Target, a quercetin dioxygenase-like cupin family protein: MDRVTTDDRSPSTVAEGVSLADLARGERASMKFWRVEPGSTLPTHSHGNEQIGYVISGALTAVLADGTRPLPAGTSYAFESGELHGAENRGDEPAMGIGVLSPPRDAPDWGDGGE

Starting antibody Fv: VH: EVQLVESGGGLVQPGGSLRLSCAASGFTISNHIMHWVRQAPGKGLEWVASIVVNPLRTYYADSVKGRFTISADTSKNTAYLQMNSLRAEDTAVYYCARDFDFGFDYWGQGTLVTVSS VL: DIQMTQSPSSLSASVGDRVTITCRASQRVYDVGYIAWYQQKPGKAPKLLIYSDTNLQSGVPSRFSGSRSGTDFTLTISSLQPEDFATYYCQQSGYSGIATFGQGTKVEIK

Predicted structure:
């Protein structure tokens, strides 16, 4: 059994106002906690991992190749393997949630770039 | 089969213009980020530009900002690089490439641009 | 501007040797994003070896591996083969929308 709380992890900033933290990890899937500050954008990208997620609080807008989709708190979502996707927080409060990726994907180890 | 074919290279005088094409087959370009990368004779690789087709976003290396424009025509499954105000240092083989997960997994064969007086 | 510095600029090694090429970023890590590694032989387009720091591209032999420690990024060839004579490039890209290549490392077989 692997048990992790958000307080156990240091988040990694992946874009201005966007952070990820590794949560529980199994052999076939991993979970991340994500946070997007008001007005912030996670630019469009792709990965081979299929991703399902759930918005815990705030609201997020998914940005897809064929348009946008609102994701208010309480919404689950799925991005297929290789699907281009991005995200925007168009609201006034932080958006937070979880994403599960299969196969597993770690948050990047950004470290301290200057030493 | 995924293929990228560049065309439109040639000899041009300084200050001139050229338009390069990157015809894609085996995938739909609007579902991928597309890049241009160049390589001067005997030199290393230099990233030039990228495009996300929708929502439209474009990015440029500082060396080409204001002179080069990347674009795409989804009905022809083709990306373009419009190169204006060409300089001798723009002489290079120009490759187009497809992005997947922060790597360029498919490349064209390249097209040579020579800028010479 | 993010600069990617590769070392060494060139190296000579024997078949079977372990070869290590290092790439270092000049700036803060999250702006650097992810690292890819490419192999290029004369007259050919580059070939992707490693993407997203450590993922081996399909069809690439398992003797190639990538790793990251802070701002230091490493391509390792565990047992050099004759077909590995080539120039190798690191490349950063991330959510900033830009990408930068290192200057390249030429690997020569003794």
């Amino acid at each position: 059994m692997d048990r992790v709380t958000t307080d156990d992890r240091s988040p990694s900033t992946v874009a201005e106002g966007v952070s990820l933290a590794d949560l529980a990890r199994g052999e076939r899937a991993s979970m991340k906690f994500w946070r997007v500050e008001p007005g912030s954008t996670l630019p469009t990208h792709s990965h081979g991992n299929e991703q399902i997620g759930y918005v815990i609080s705030g609201a997020l807008t998914a940005v897809l190749a064929d348009g946008t989709r609102p994701l208010p708190a309480g919404t689950s979502y799925a991005f297929e393997s290789g699907e281009l996707h991005g995200a925007e927080n168009r609201g006034d409060e932080p958006a937070m949630g979880i994403g599960v990726l299969s196969p597993p994907r770690d948050a990047p180890d950004w470290g301290d770039g200057g030493e | 089969e995924v293929q990228l074919v560049e065309s439109g290279g040639g000899l041009v005088q300084p200050g001139g213009s050229l338009r390069l094409s990157c015809a894609a087959s085996g995938f739909t370009i609007s579902n991928h980020i597309m890049h241009w990368v160049r390589q001067a004779p005997g030199k290393g690789l230099e990233w030039v530009a990228s495009i996300v087709v929708n929502p439209l976003r474009t990015y440029y290396a500082d060396s080409v900002k204001g002179r080069f424009t990347i674009s795409a025509d989804t009905s022809k499954n083709t990306a373009y690089l419009q190169m204006n105000s060409l300089r001798a240092e723009d002489t290079a083989v120009y490759y187009c490439a497809r992005d997947f997960d922060f790597g360029f997994d498919y490349w064209g064969q390249g097209t040579l641009v020579t800028v010479s007086s | 501007d993010i600069q990617m510095t590769q070392s060494p600029s060139s190296l000579s090694a024997s078949v079977g040797d372990r070869v290590t090429i290092t790439c270092r970023a000049s700036q803060r890590v999250y702006d650097v994003g992810y690292i890819a590694w490419y192999q290029q032989k004369p007259g050919k387009a580059p070939k992707l070896l490693i993407y997203s720091d450590t993922n081996l591209q399909s069809g690439v032999p398992s003797r190639f591996s990538g790793s990251r420690s802070g701002t230091d990024f490493t391509l390792t060839i565990s047992s050099l083969q004759p077909e590995d004579f080539a120039t190798y490039y690191c490349q950063q890209s991330g959510y900033s929308g830009i990408a930068t290549f290192g200057q390249g490392t030429k690997v020569e077989i003794k």

The site combined strand and loop residues of the target. VL met target T13–A15, L42–H45 and the loop around W110, while VH covered target T44–G48, V63, A65 and R105. Residues are numbered sequentially along each chain, without an antibody numbering scheme. Every structure and binding outcome here was computed, and none was measured. Each design was compared with the parent sequence, meaning the best one so far.

The first design was VH P55M + VL Y30M. The proline had rested on target V63, and the tyrosine along target T13–A15. It was predicted to bind far worse and had no reliable pose. Flexible methionines may have replaced these rings poorly, though neither substitution was tested alone.

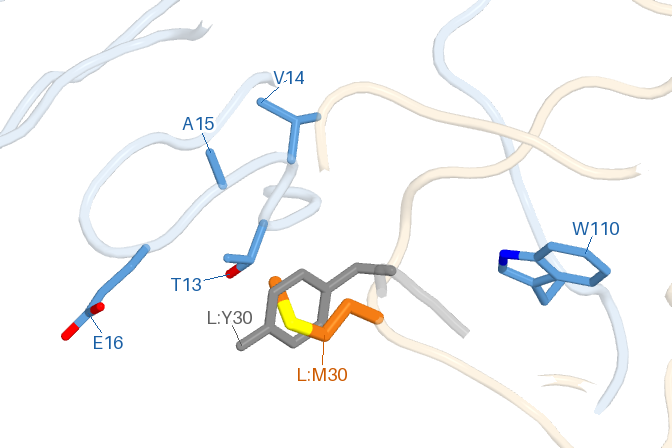
VL Y30M near target T13–E16, with the old side chain gray, the new one orange and target residues blue. In every panel, a dashed line is a polar contact in that particular model; only those that persist from model to model count as bonds in the text.

Next came VH S30R + VL G97Q. The serine had grazed target A65 and L84, and the glycine had no lasting contact. Predicted affinity increased, making this the parent sequence. VH R30 hydrogen-bonded to the target A65 backbone, VL Q97 brushed target P43 and T44, and VH I33 settled against target L84. Longer polar side chains probably reached surface the small ones could not.

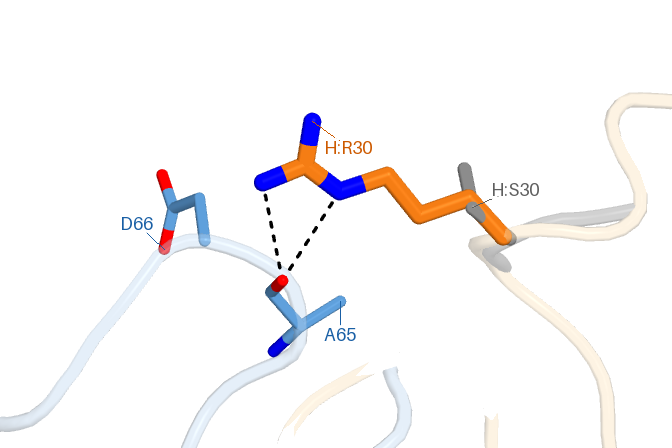
VH S30R beside target A65 and D66.

In VH V52M + VL R28N + VL Y95R, the valine had touched target T44, the arginine had skimmed target G113, and the tyrosine had nestled among target V14, L42, P43 and H45. Predicted affinity fell sharply, and no pose was trustworthy. Placing a charge in the tyrosine's largely nonpolar niche was one plausible cause.

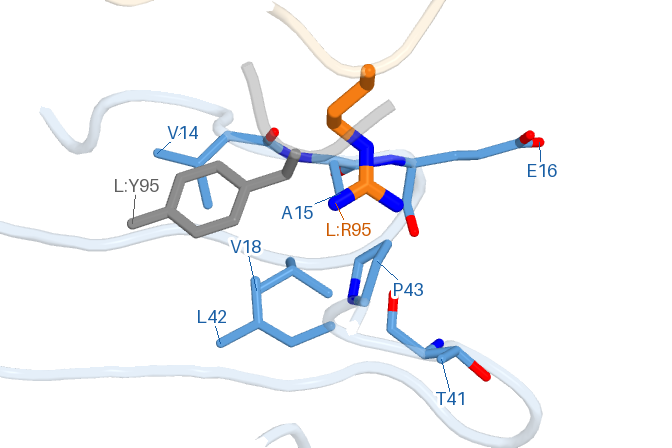
VL Y95R, laid onto the earlier pose, near target V14, L42 and P43.

VH N31G + VL V32E replaced an asparagine lightly touching target A65 and L84 and a valine with no steady contact. This design was predicted to bind better and became the parent sequence. VH G31 only grazed target L84, but VL E32 lay against target V14 and made a backbone hydrogen bond to target W110. VL A25 and R28 took over from VL V29 against that tryptophan, so a repositioned CDR-L1 may have contributed.

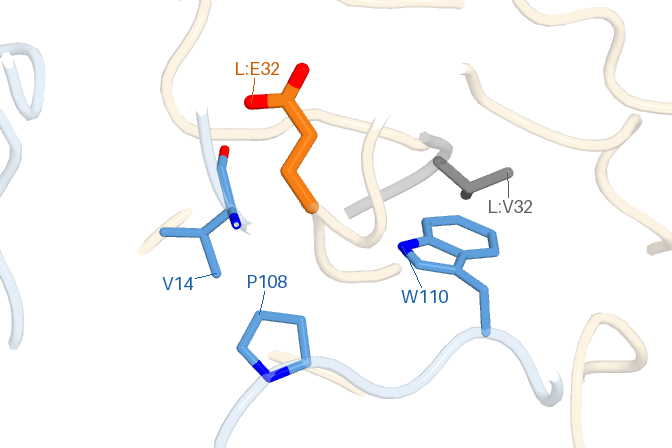
VL V32E near target V14, P108 and W110, with the old binder laid onto the new pose.

VH F102S + VL Y95M removed two aromatic rings that both touched target H45. The pair was predicted to be severely damaging, and no dependable pose emerged. Serine and methionine probably could not supply the same flat surfaces around the histidine.

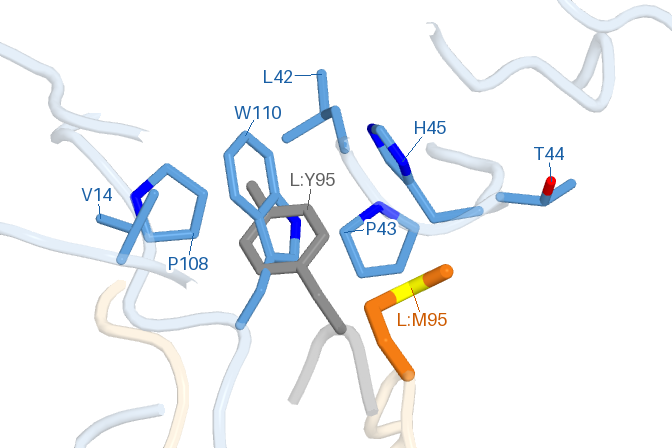
VL Y95M near target V14 and L42–H45.

VL D31T + VL Y95Q changed the same tyrosine and an aspartate that touched target S12, bonded backbone to backbone with target T13 and sat near the like-charged target D109. Predicted affinity was far lower, again without a credible pose. Any relief of repulsion was perhaps outweighed by putting a polar amide in the tyrosine's niche.

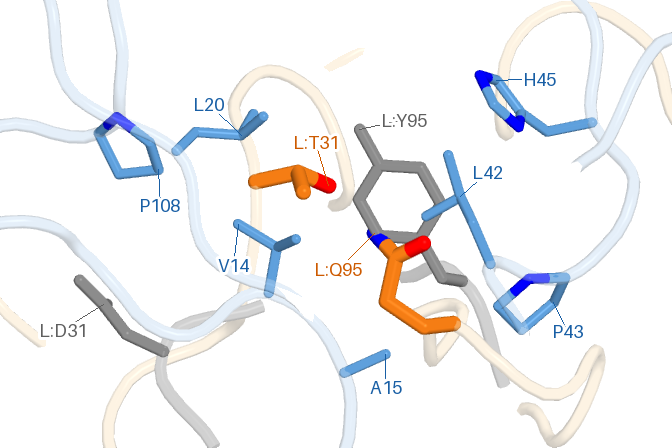
VL Y95Q + VL D31T, with target V14, L42, P43 and H45 among the residues drawn.

In VH N54I + VL I35M, the asparagine had hydrogen-bonded to the target A65 backbone, and the isoleucine had leaned on target W110. The design was predicted to bind worse. VH I54 only skimmed target T44, L64 and A65, while VL M35 and F73 lost hold of the tryptophan. Either the missing bond or the looser packing could have been responsible.

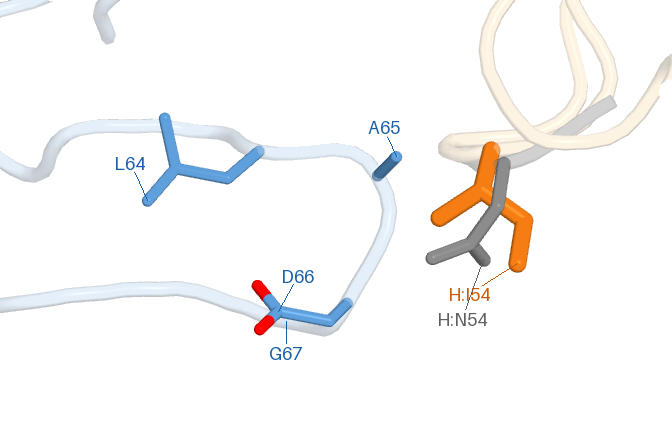
VH N54I beside target L64–G67.

VH N54L + VL D31N altered that asparagine again, along with the aspartate beside target S12, T13 and D109. Predicted affinity decreased. VL N31 kept the backbone bond to target T13 and added a hydrogen bond to target S12. VH L54 contacted target A65 and D66, but its side chain could not hydrogen-bond. Both hydrophobic replacements thus suggested that the exposed target backbone preferred a polar partner.

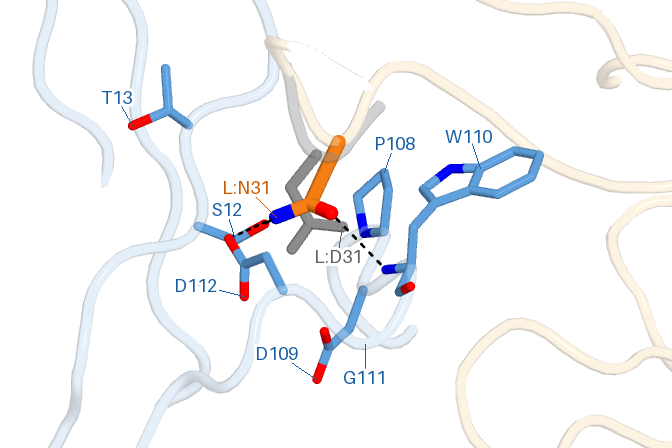
VL D31N near target S12, T13 and D109.

Of the residues changed in VL G33S + VL Q57E + VL S93M, only the glycine had touched the target, lightly, at P108 and W110. The combination was predicted to be advantageous and became the parent sequence. The new side chains added no direct contacts, but VL D31 gained hydrogen bonds to target T13 and W110 and no longer crowded target D109. The benefit may have come indirectly, through loop shape.

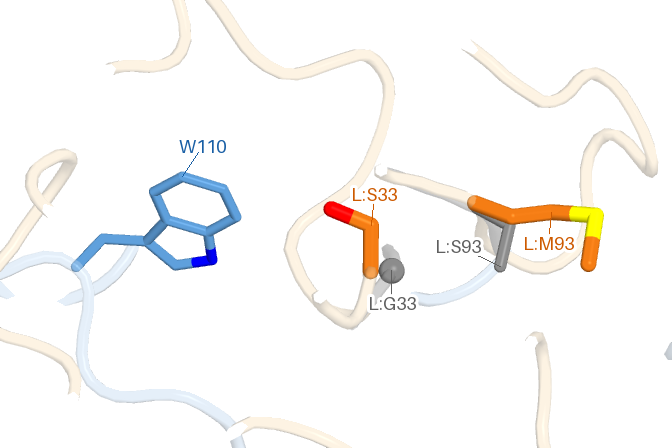
VL G33S + VL S93M, with target W110.

VL R28Q + VL D53E + VL Y95D followed. The arginine by now lay against target W110 and formed a salt bridge with target D112, the aspartate grazed target P108, and the tyrosine filled its usual niche. The design was predicted to bind much worse, with no convincing pose. Losing the salt bridge and burying a carboxylate were both plausible costs.

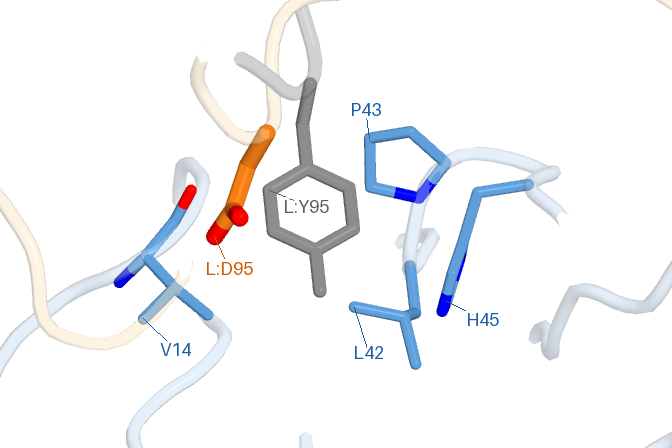
VL Y95D among target V14, L42, P43 and H45.

In VH I29V + VH G31K + VL M93S, only the glycine had any contact, a light one with target A65 and L84. Predicted affinity was about unchanged, so the parent sequence stayed. The lysine grazed the same residues, and the other positions remained out of contact. A salt bridge between VL E32 and target K32 disappeared, suggesting that it, like VL M93, was dispensable.

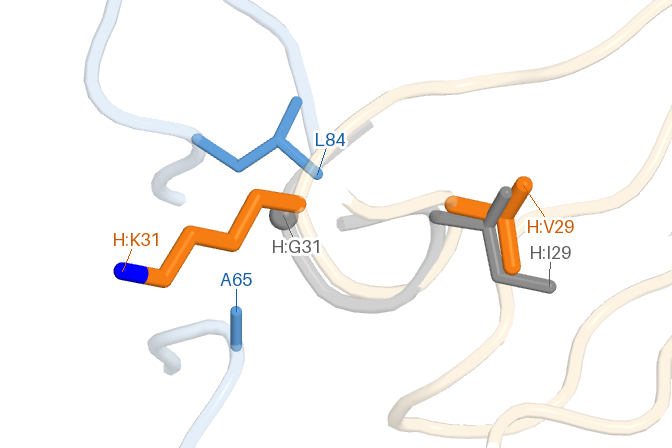
VH G31K + VH I29V, with target A65 and L84.

VH D99E + VL T54S changed an aspartate that brushed target S46 and a threonine without steady contact. The pair was predicted to be tolerated, with no gain, and was not kept. The contacts stayed the same, as might be expected of conservative substitutions outside the main packing.

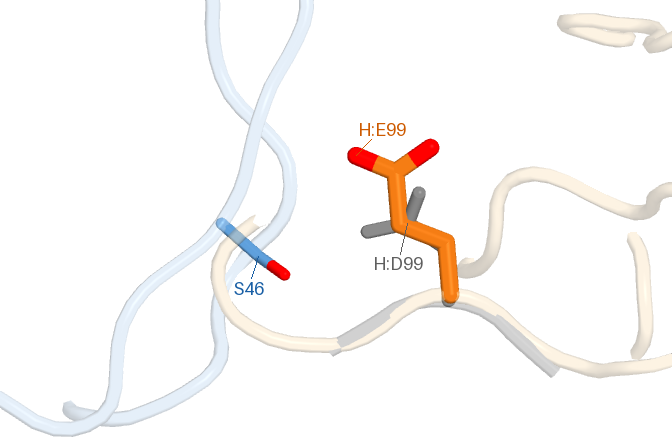
VH D99E beside target S46.

VH R30W + VL D31W replaced the arginine bonded to target A65 and the aspartate bonded to target T13 and W110. Predicted affinity dropped steeply. VH W30 rested against target A65 and VL W31 against target V14–E16, but those hydrogen bonds were gone, and VL Y30 lost target V14. The bulky rings probably disturbed a close polar fit.

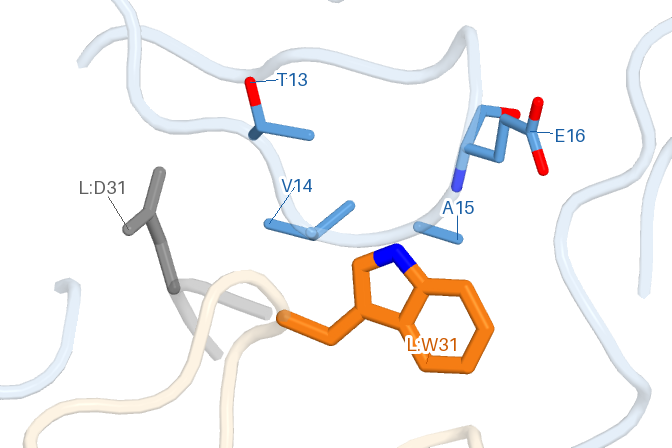
VL D31W along target T13–E16, with the old binder laid onto the new pose.

VH G31V + VL R28Y + VL Y95L changed the glycine near target A65 and L84, the arginine at target W110 and D112, and the tyrosine in its niche. This was expected to reduce affinity. The valine still made only light contact, and VL Y28 kept target W110 without the salt bridge. VL L95 held target V14, P43 and H45 but missed L42, suggesting that leucine filled the niche only partly.

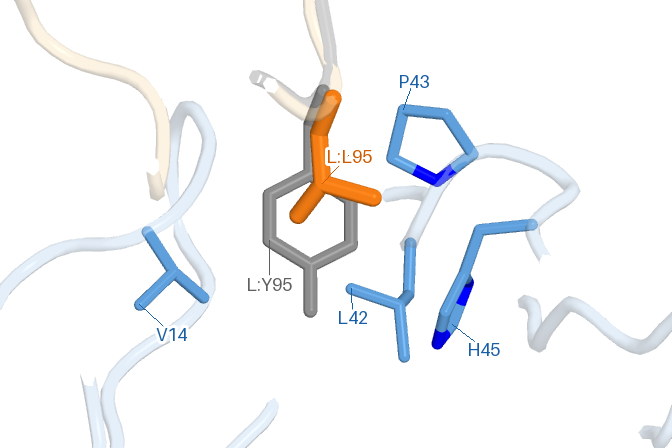
VL Y95L among target V14, L42, P43 and H45.

VH D99E + VL S96D revisited the aspartate near target S46 and changed a serine with no lasting contact. Predicted affinity stayed level, and the parent sequence was retained. Neither new side chain added a contact. VH R30 lost its bond to target A65, so that bond was perhaps not essential.

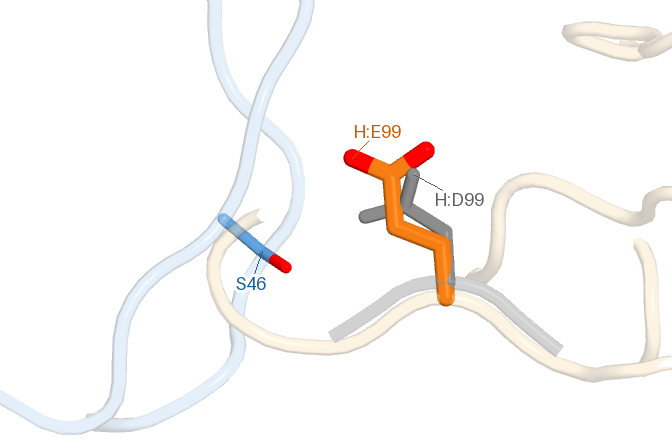
VH D99E next to target S46.

In VL R28D + VL Y30F, the arginine had engaged target W110 and D112, and the tyrosine had covered target T13–A15. Predicted affinity was lower. VL F30 kept that packing and reached target E16, whereas VL D28 made no steady contact. Reversing the charge near target D112 seemed the likelier cause.

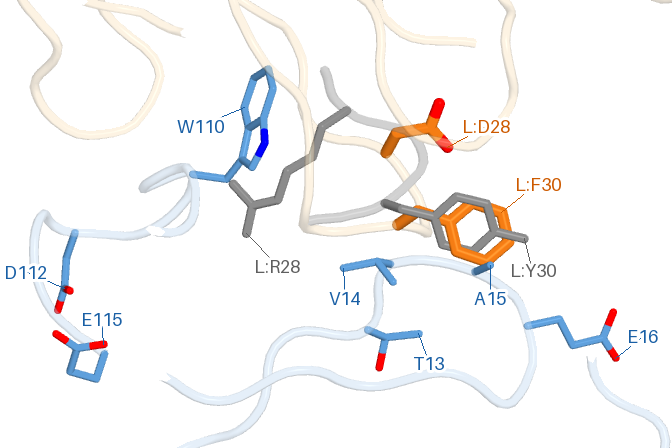
VL Y30F + VL R28D near target T13–E16, W110 and D112.

The best design carried VH S30R + N31G and VL V32E + G33S + Q57E + S93M + G97Q. It was predicted to bind far better than the start, with moderate confidence in the modelled interface.

Final sequence: VH: EVQLVESGGGLVQPGGSLRLSCAASGFTIRGHIMHWVRQAPGKGLEWVASIVVNPLRTYYADSVKGRFTISADTSKNTAYLQMNSLRAEDTAVYYCARDFDFGFDYWGQGTLVTVSS VL: DIQMTQSPSSLSASVGDRVTITCRASQRVYDESYIAWYQQKPGKAPKLLIYSDTNLESGVPSRFSGSRSGTDFTLTISSLQPEDFATYYCQQMGYSQIATFGQGTKVEIK

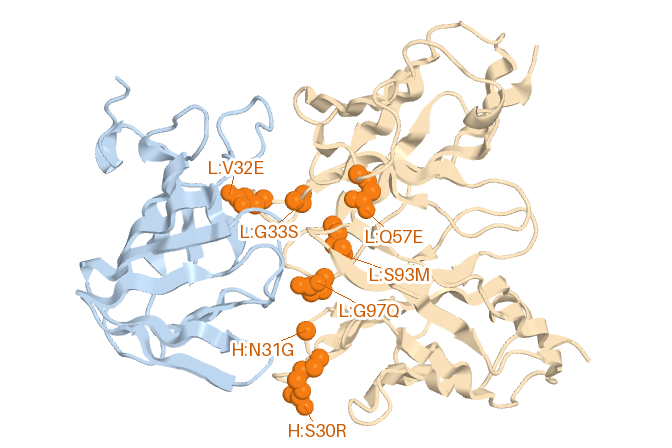
The final complex, with the target pale blue, the binder pale orange and the side chains differing from the start as orange spheres.

For this target, the predictions favored aromatic cover at VL Y95 for target V14, L42, P43 and H45, at VL Y30 for target T13–A15, and at VH F100 and F102 for target H47 and H45. They favored a positive VL R28 beside target W110 and D112, and a compact VL D31 bonding to target T13 and W110. VH D101, never varied, paired with target R105. Exposed target backbone suited polar partners, with VH N54 and R30 at A65 and VL Q97 at T44.

Because substitutions always came in groups, each single assignment remained an inference. The predictions argued against replacing VL Y95, especially with a charged or polar residue, and against removing the charge at VL 28, making VH 54 hydrophobic or adding bulk at VL 31. They left more freedom at peripheral positions such as VH 31 and VL 54, 93 and 96.